The target was aspartate 1-decarboxylase.

Target sequence: MKKSFLSSKIHKATVTDTQLDYEGSCEIDISLLNAAGISVHEKVDIYNITNGERFTTYAIEGKPETGNICLNGACCHKASIGDKIIICTYADMDIKEIKNHKPKIIHVDDKNRILDSNNFDNMSLVE

Starting antibody Fv, numbered sequentially along each chain: VH: QVQLQESGPGLVKPSQTLSLTCSFSGFSLSEPGVGVGWIRQPSGKGLEWLAYINWLDKKRYNPSLKSRLTISKDTSKNQVSLKITSVTAADTAVYFCARIYYTNLDYWGQGTLVTVSS VL: DIQMTQSTSSLSASVGDRVTITCRASQRIYNRLAWYQQKPGKAVKLLIYYAKWPRSGVPSRFSGSGSGTDYTLTISSLQQEDFATYFCQQFNNGRITFGQGTKLEIK

Backbone model:
């Protein structure tokens, strides 16, 4: 029996760009994806703290160490540049795995720079 | 305009302690994601990482040299210091400091030559 | 510790050549790999970070590729100013290691 559990979270990130005419996606600085353990093309659920909107898209690779988070396509109607968002992923886990599961949660500043000390020494095992 | 400058003694006698200072400008060690590392290069040889320190005062050392190394920072002076104890001729090298931004060394100093000789 | 191997220590080429420099890690490094250029009398210069991303101002003829343990720096059309020593570098588990370097010389 499998249940859905939080796998990864980027907490209180800032939307830096929107591109309505692009294919639906969320372009995310790859250093943030790696730190949070989120794969390119992985499904992401996004919760907009600023306006209360919630939506789903998928992650695509953005230029590392820029702090850029760009919402593409129809999700641009659900967020504006400067909005604070939570980016989450979920994984289906066997009930036996739950006891050992720890979600990967990273915190960022208002320029989307990673605040957690382990990101110099220890990286996510995302391939 | 990020700049780093190494300073050191030039010549050190065997068994003494080598002290190096990295003075930098254009950034602060209080900025998230930022660190300063030390790298050395013996004449005609490759690069060897020695140590780094980051904005949270987290310190890491090359395991083969860890017992001889001490790194520290003074954020208010924009300086990072490295000490290497009990030096030998094998410690003769050009010593660089470099800014670390997350996992890469994006700005380097010009290096300072240190010679260990009787 | 993760060892970084650049199997070619010296490589001769002519202006206009396509040059490939390889770097192999002793274990997976998750694309946390950078390429550096070193010339005598000049500061060491970061070219490529995260395996494939050029630093701002790096000429477009420089590119990086690879994943897992095998990584490559390519210079698509060699220029006179590209004769230098090239190092790869990894940063995982709180430790930094460099390859031994590949010196690129005029043929």
């Amino acid at each position: 029996m499998k249940k859905s559990f939080l796998s990864s979270k980027i907490h209180k990130a800032t939307v830096t760009d929107t591109q309505l005419d692009y294919e639906g996606s969320c372009e995310i600085d790859i250093s943030l994806l790696n730190a949070a353990g989120i794969s390119v093309h992985e499904k992401v659920d996004i919760y907009n703290i600023t306006n209360g909107e919630r939506f789903t898209t998928y992650a695509i690779e953005g230029k590392p160490e820029t702090g850029n988070i760009c919402l593409n396509g129809a999700c641009c109607h659900k967020a504006s540049i400067g909005d604070k968002i939570i980016i989450c992923t979920y994984a289906d886990m066997d009930i036996k795995e739950i006891k050992n599961h720890k979600p990967k949660i990273i915190h960022v500043d208002d320029k989307n720079r990673i605040l957690d000390s382990n990101n110099f020494d220890n990286m996510s095992l995302v391939e | 305009q990020v700049q780093l400058q190494e300073s050191g003694p030039g010549l050190v006698k065997p068994s003494q302690t080598l002290s190096l200072t990295c003075s930098f400008s254009g950034f602060s060690l209080s900025e998230p994601g930022v660190g300063v590392g030390w790298i050395r290069q013996p004449s005609g040889k490759g690069l060897e990482w020695l140590a780094y320190i980051n904005w949270l005062d987290k310190k890491r050392y090359n395991p083969s040299l860890k017992s001889r190394l001490t790194i520290s920072k003074d954020t208010s002076k924009n300086q990072v210091s490295l000490k290497i104890t009990s030096v030998t001729a094998a410690d003769t090298a050009v010593y660089f400091c470099a800014r670390i931004y997350y996992t890469n060394l994006d700005y380097w100093g010009q290096g300072t030559l240190v010679t260990v000789s009787s | 510790d993760i060892q970084m191997t650049q199997s070619t220590s010296s490589l001769s080429a002519s202006v206009g050549d396509r040059v490939t420099i390889t770097c192999r890690a002793s274990q997976r490094i998750y694309n946390r790999l950078a390429w550096y250029q070193q010339k005598p009398g000049k500061a060491v210069k970061l070219l490529i970070y995260y395996a494939k991303w050029p630093r701002s101002g790096v000429p477009s003829r420089f590119s990086g590729s690879g994943s897992g343990t095998d990584y490559t720096l390519t210079i698509s059309s060699l220029q006179q100013e590209d004769f230098a020593t090239y190092f790869c570098q990894q940063f995982n588990n709180g430790r930094i290691t460099f390859g031994q370097g590949t010196k690129l010389e005029i043929k």

All structures and binding effects described here were predicted by computation, and none was measured experimentally.

## Step 1: heavy-chain Tyr102

The first mutation put arginine in place of heavy-chain Tyr102, a CDR-H3 residue that lay against target Glu65, Ile114 and Phe120 and hydrogen-bonded to the Ile114 backbone. Predicted affinity decreased sharply. No reliable binding mode emerged, perhaps because a flexible cation suited this partly hydrophobic site less than a ring did.

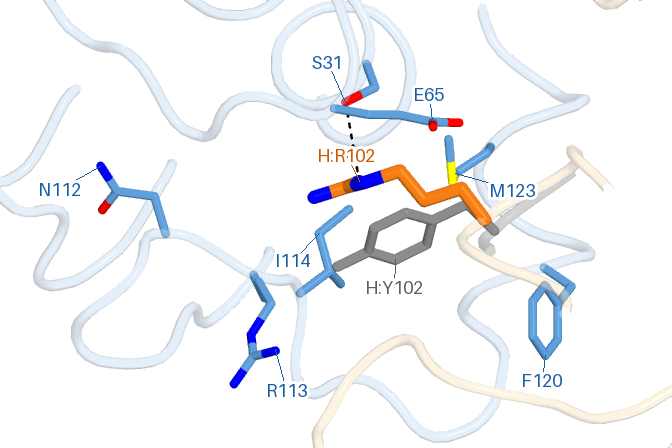
Arginine (orange) in place of heavy-chain Tyr102 (gray), with target residues in blue, including Glu65, Ile114 and Phe120. In every panel, a dashed line is a polar contact in that particular model; only those that persist from model to model count as bonds in the text.

## Step 2: light-chain Tyr50

Light-chain Tyr50, in CDR-L2, rested on target Ser31, Pro64 and Glu65. Arginine in its place was predicted to be strongly deleterious. The complex could not be modelled with confidence; losing ring-on-proline packing was a plausible cause.

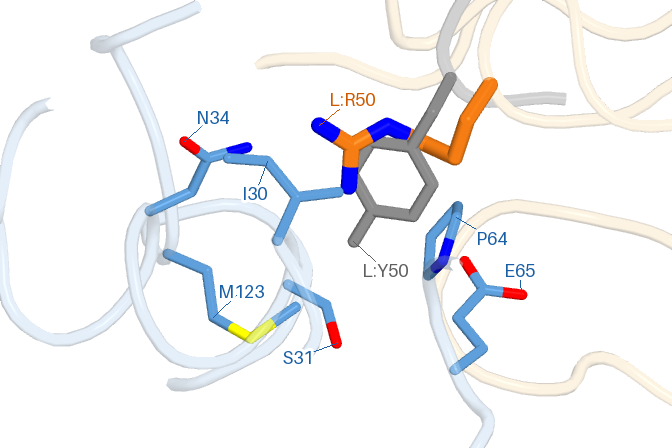
Arginine in place of light-chain Tyr50, with target Ser31, Pro64 and Glu65.

## Step 3: light-chain Gly94

Alanine went in place of light-chain Gly94, which grazed target Asp121 from CDR-L3. The result was a much poorer predicted binder, with no dependable pose. So slight a contact did not explain this, though the loop may have needed glycine's backbone freedom.

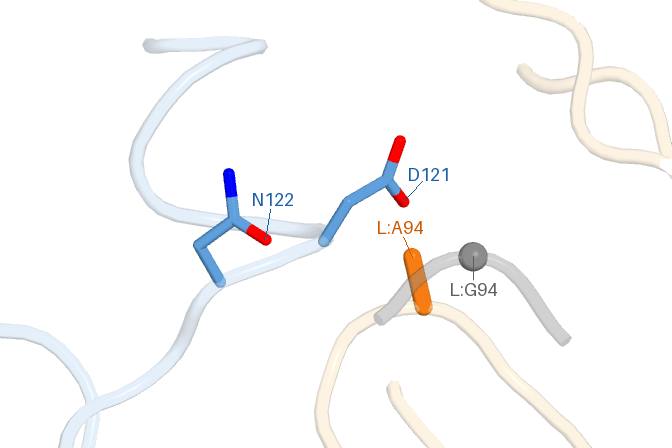
Alanine in place of light-chain Gly94, with target Asp121 and Asn122.

## Step 4: heavy-chain Tyr102

Next came asparagine in place of heavy-chain Tyr102, the ring against target Glu65, Ile114 and Phe120. The predicted effect was strongly negative, and the antibody's placement became uncertain. Asparagine was probably too short and polar to span those residues.

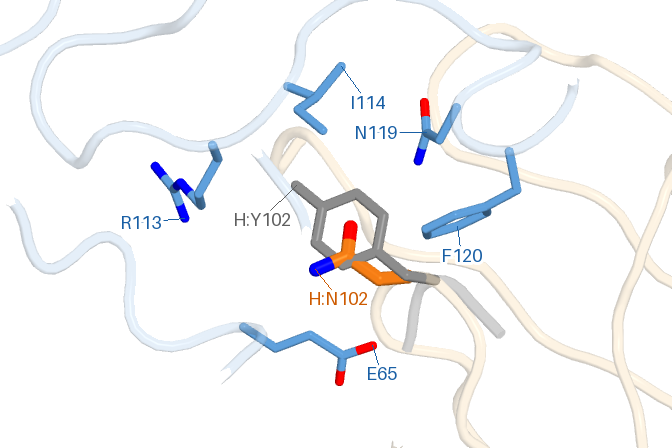
Asparagine in place of heavy-chain Tyr102, with target Glu65, Ile114 and Phe120.

## Step 5: heavy-chain Asn104

In CDR-H3, heavy-chain Asn104 hydrogen-bonded to target Glu65. With lysine in its place, predicted affinity increased, and this became the working design. The lysine lay along Glu65 and formed a salt bridge with it, so charge pairing likely helped. Elsewhere, light-chain Arg32 gained hydrogen bonds to target Asn34 and Asn122.

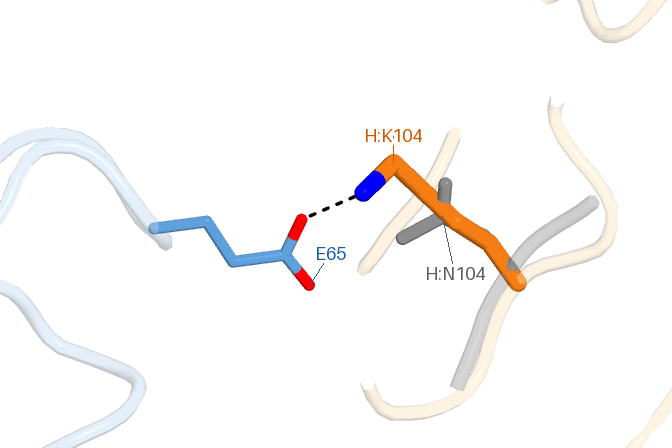
Lysine in place of heavy-chain Asn104, with target Glu65.

## Step 6: heavy-chain Asn54

Isoleucine was tried in place of heavy-chain Asn54, a CDR-H2 residue that brushed target Phe120. This was predicted to destabilize the complex severely, and no clear pose remained. The marginal contact offered little explanation; the loop may have favored a small polar residue.

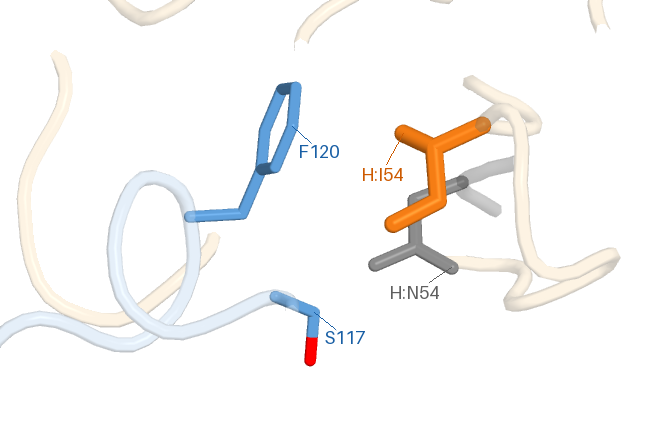
Isoleucine in place of heavy-chain Asn54, with target Ser117 and Phe120.

## Step 7: heavy-chain Tyr101

This step put tryptophan in place of heavy-chain Tyr101, which leaned on target Glu65 from CDR-H3. Predicted affinity decreased markedly. Tryptophan reached target Arg113 and hydrogen-bonded to the Glu65 backbone, but light-chain Arg32 lost its recently gained bonds. The larger ring may have displaced the light chain from the target.

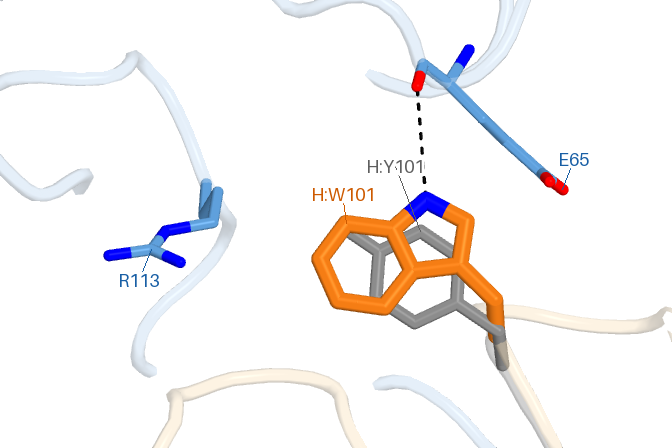
Tryptophan in place of heavy-chain Tyr101, with target Glu65 and Arg113.

## Step 8: heavy-chain Arg60

Heavy-chain Arg60, in CDR-H2, formed a salt bridge with target Asp121. Phenylalanine in its place was predicted to be beneficial and was carried forward. The ring only skimmed target Asn119, but heavy-chain Thr103 now met target Phe120, and light-chain Arg32 engaged target Asn34 more closely. The benefit therefore seemed indirect.

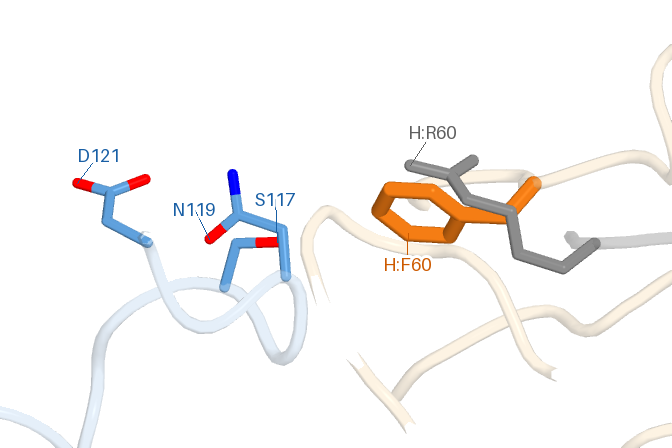
Phenylalanine in place of heavy-chain Arg60, with target Asn119 and Asp121.

## Step 9: heavy-chain Thr103 and light-chain Arg32

Leucine went in place of heavy-chain Thr103, and lysine in place of light-chain Arg32 in CDR-L1. Both old residues touched target Phe120, and the arginine hydrogen-bonded to target Asn34, Phe120 and Asp121. The pair gave a far poorer predicted binder. Both new side chains settled on target Met123 instead. Leaving Phe120 and Asn34 may have been costly, though neither mutation was tested alone.

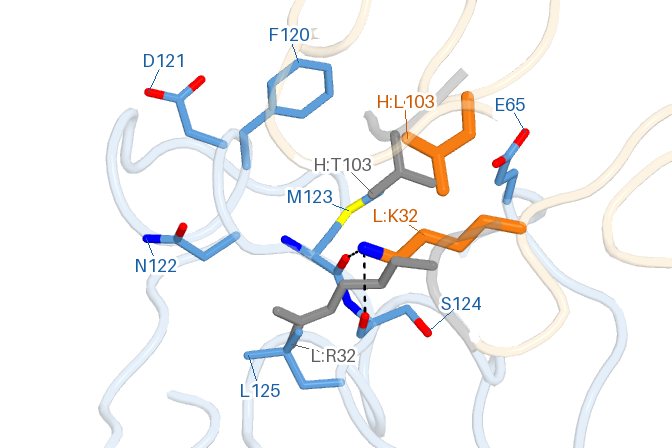
Leucine in place of heavy-chain Thr103 and lysine in place of light-chain Arg32, with target Phe120 and Met123.

## Step 10: heavy-chain Trp55 and Tyr102

Tyrosine in place of heavy-chain Trp55 accompanied threonine in place of heavy-chain Tyr102. The tryptophan, in CDR-H2, covered target Leu115 and Asp116, while Tyr102 contacted target Ser31, Glu65, Ile114 and Phe120. Together they were predicted to be highly deleterious, leaving no trustworthy pose. Earlier steps pointed to losing the Tyr102 ring, but either mutation could have contributed.

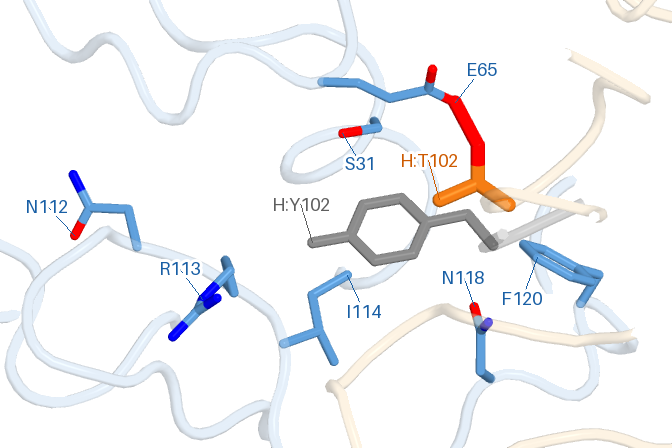
Threonine in place of heavy-chain Tyr102, with target Glu65, Ile114 and Phe120.

## Step 11: light-chain Gly94

By now light-chain Gly94 shared a backbone hydrogen bond with target Asn119. Leucine in its place had a large negative predicted effect. It touched target Asp121, but the backbone bond disappeared, as did heavy-chain Thr103's contact with target Phe120. As with alanine, the loop seemed intolerant of a side chain here.

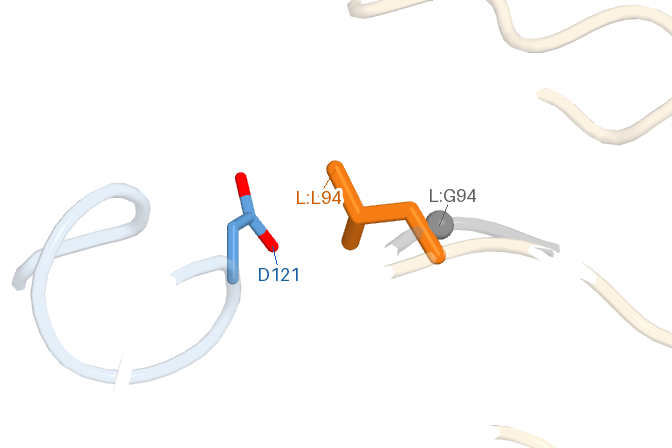
Leucine in place of light-chain Gly94, with target Asp121 and the old binder overlaid on the new pose.

## Step 12: heavy-chain Asn54 and Phe60

The heavy chain received valine in place of Asn54 and tyrosine in place of Phe60. The former had lightly touched target Ser117 and Asn118, the latter target Asn119. Predicted affinity decreased. Both new residues met target Phe120, and the tyrosine hydrogen-bonded to target Asp121. However, heavy-chain Tyr102 and Thr103 lost Phe120, suggesting that this ring was better held by CDR-H3.

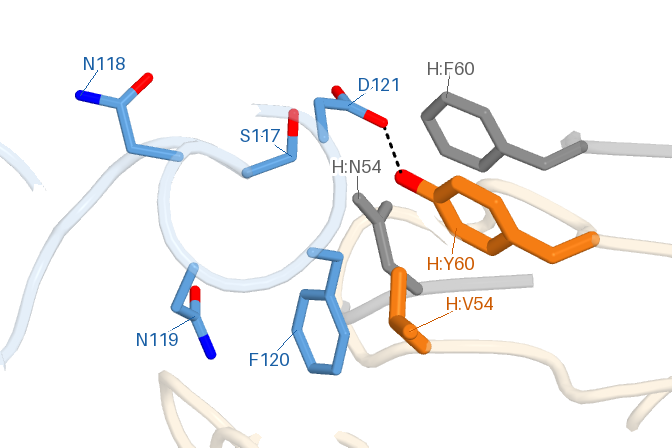
Valine and tyrosine in place of heavy-chain Asn54 and Phe60, with target Phe120 and Asp121.

## Step 13: light-chain Trp53

Asparagine was put in place of light-chain Trp53, which spread from CDR-L2 over target Glu61, Lys63 and Pro64 and hydrogen-bonded to Glu61. The mutation was predicted to destabilize the complex greatly. The binding mode was left unresolved, probably because a small amide could not replace the broad indole surface.

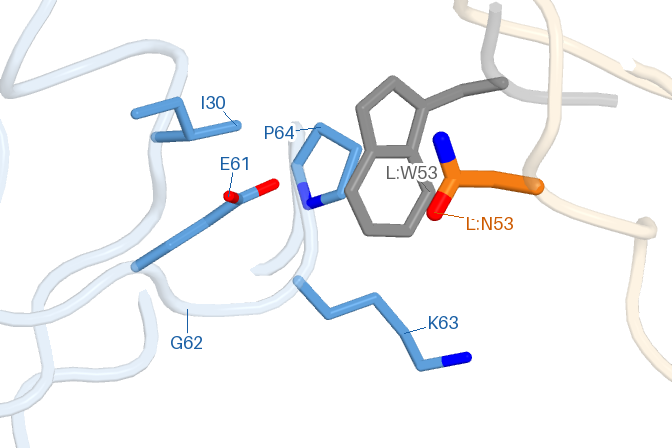
Asparagine in place of light-chain Trp53, with target Glu61, Lys63 and Pro64.

## Step 14: heavy-chain Asn54 and Trp55

Histidine went in place of heavy-chain Asn54, which grazed target Ser117 and Asn118, and asparagine in place of heavy-chain Trp55, which lay on target Leu115 and Asp116. This made a poorer predicted binder. Histidine reached target Phe120, while the new asparagine found no lasting partner. Lost tryptophan packing or an altered loop could each have been responsible.

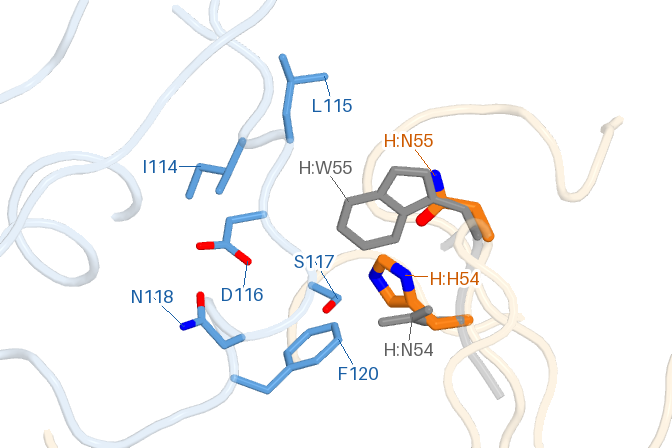
Histidine and asparagine in place of heavy-chain Asn54 and Trp55, with target Leu115, Asp116 and Phe120.

## Step 15: light-chain Pro54

Light-chain Pro54, in CDR-L2, had no persistent target contact. With leucine in its place, predicted affinity decreased steeply. Its backbone hydrogen-bonded to target Lys63, but heavy-chain Trp55 and Thr103 left target Leu115 and Phe120, respectively. Proline's rigidity may have helped set the docking angle.

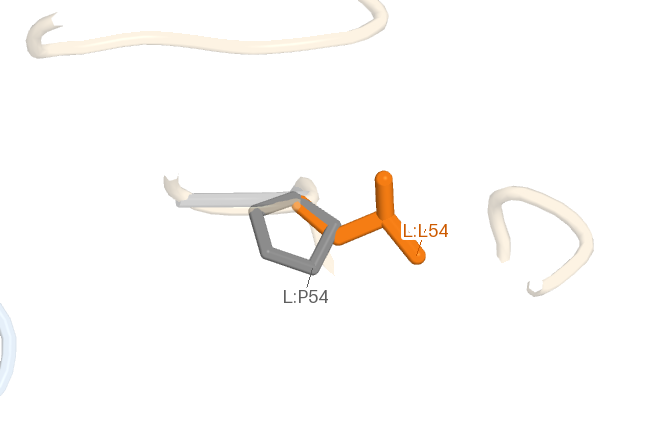
Leucine in place of light-chain Pro54, with the old binder overlaid on the new pose and no target residue near enough to draw.

## Step 16: heavy-chain Gly33 and light-chain Arg32

Glutamine in place of heavy-chain Gly33 came with tyrosine in place of light-chain Arg32. The glycine, in CDR-H1, just reached target Ile114; the arginine bonded to target Asn34, Phe120 and Asp121 and sat near heavy-chain Lys104. The predicted effect was positive, and both were kept.

Glutamine hydrogen-bonded to the Ile114 backbone, while tyrosine retained an Asn34 hydrogen bond and Phe120 packing. Heavy-chain Glu31 also gained a salt bridge with target Arg113. The new bonds and reduced repulsion near Lys104 may both have helped, but the mutations' contributions could not be separated.

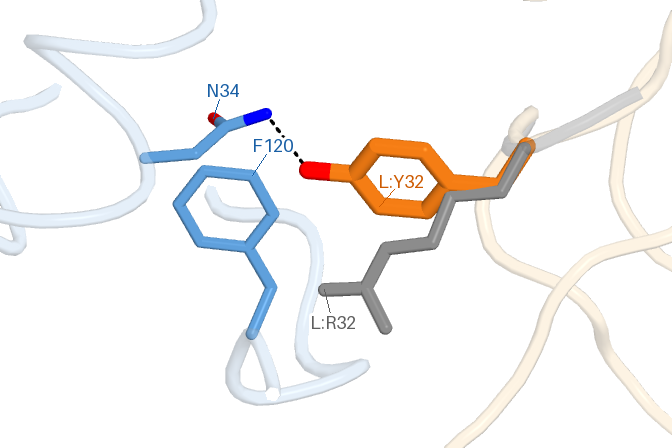
Tyrosine in place of light-chain Arg32, with target Asn34 and Phe120 and the old binder overlaid on the new pose.

## The final design

The best design was a far better predicted binder than the start. It carried heavy-chain Gln33, Phe60 and Lys104, with light-chain Tyr32.

Final sequence: VH: QVQLQESGPGLVKPSQTLSLTCSFSGFSLSEPQVGVGWIRQPSGKGLEWLAYINWLDKKFYNPSLKSRLTISKDTSKNQVSLKITSVTAADTAVYFCARIYYTKLDYWGQGTLVTVSS VL: DIQMTQSTSSLSASVGDRVTITCRASQRIYNYLAWYQQKPGKAVKLLIYYAKWPRSGVPSRFSGSGSGTDYTLTISSLQQEDFATYFCQQFNNGRITFGQGTKLEIK

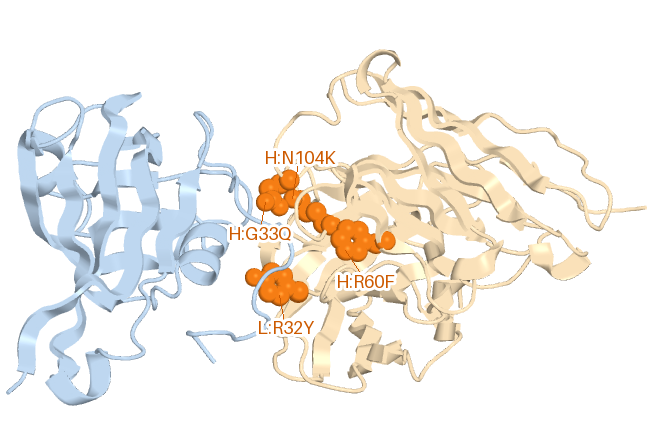
The final complex, with the target pale blue, the binder pale orange and the mutated side chains as orange spheres.

## What the predictions favored

The predictions favored aromatic rings on the target's exposed loops: heavy-chain Tyr102 against Ile114 and Phe120, light-chain Tyr32 against Phe120, and light-chain Tyr49, Tyr50 and Trp53 around Pro64. Complementary charges surrounded them, with heavy-chain Lys104 and Glu31 facing target Glu65 and Arg113, and light-chain Lys52 and Arg28 facing target Glu61 and Glu127. Of these charges, only Lys104 was tested directly. Heavy-chain Gln33 supplied a polar side chain that reached the target backbone, whereas the salt bridge from heavy-chain position 60 was dispensable.

The predictions disfavored trading the interface rings for charged or small polar residues, enlarging heavy-chain Tyr101, and drawing target Phe120 away from heavy-chain Tyr102. They also favored leaving light-chain Gly94 and Pro54 and heavy-chain Asn54 alone, probably because these residues shaped their loops despite making little contact.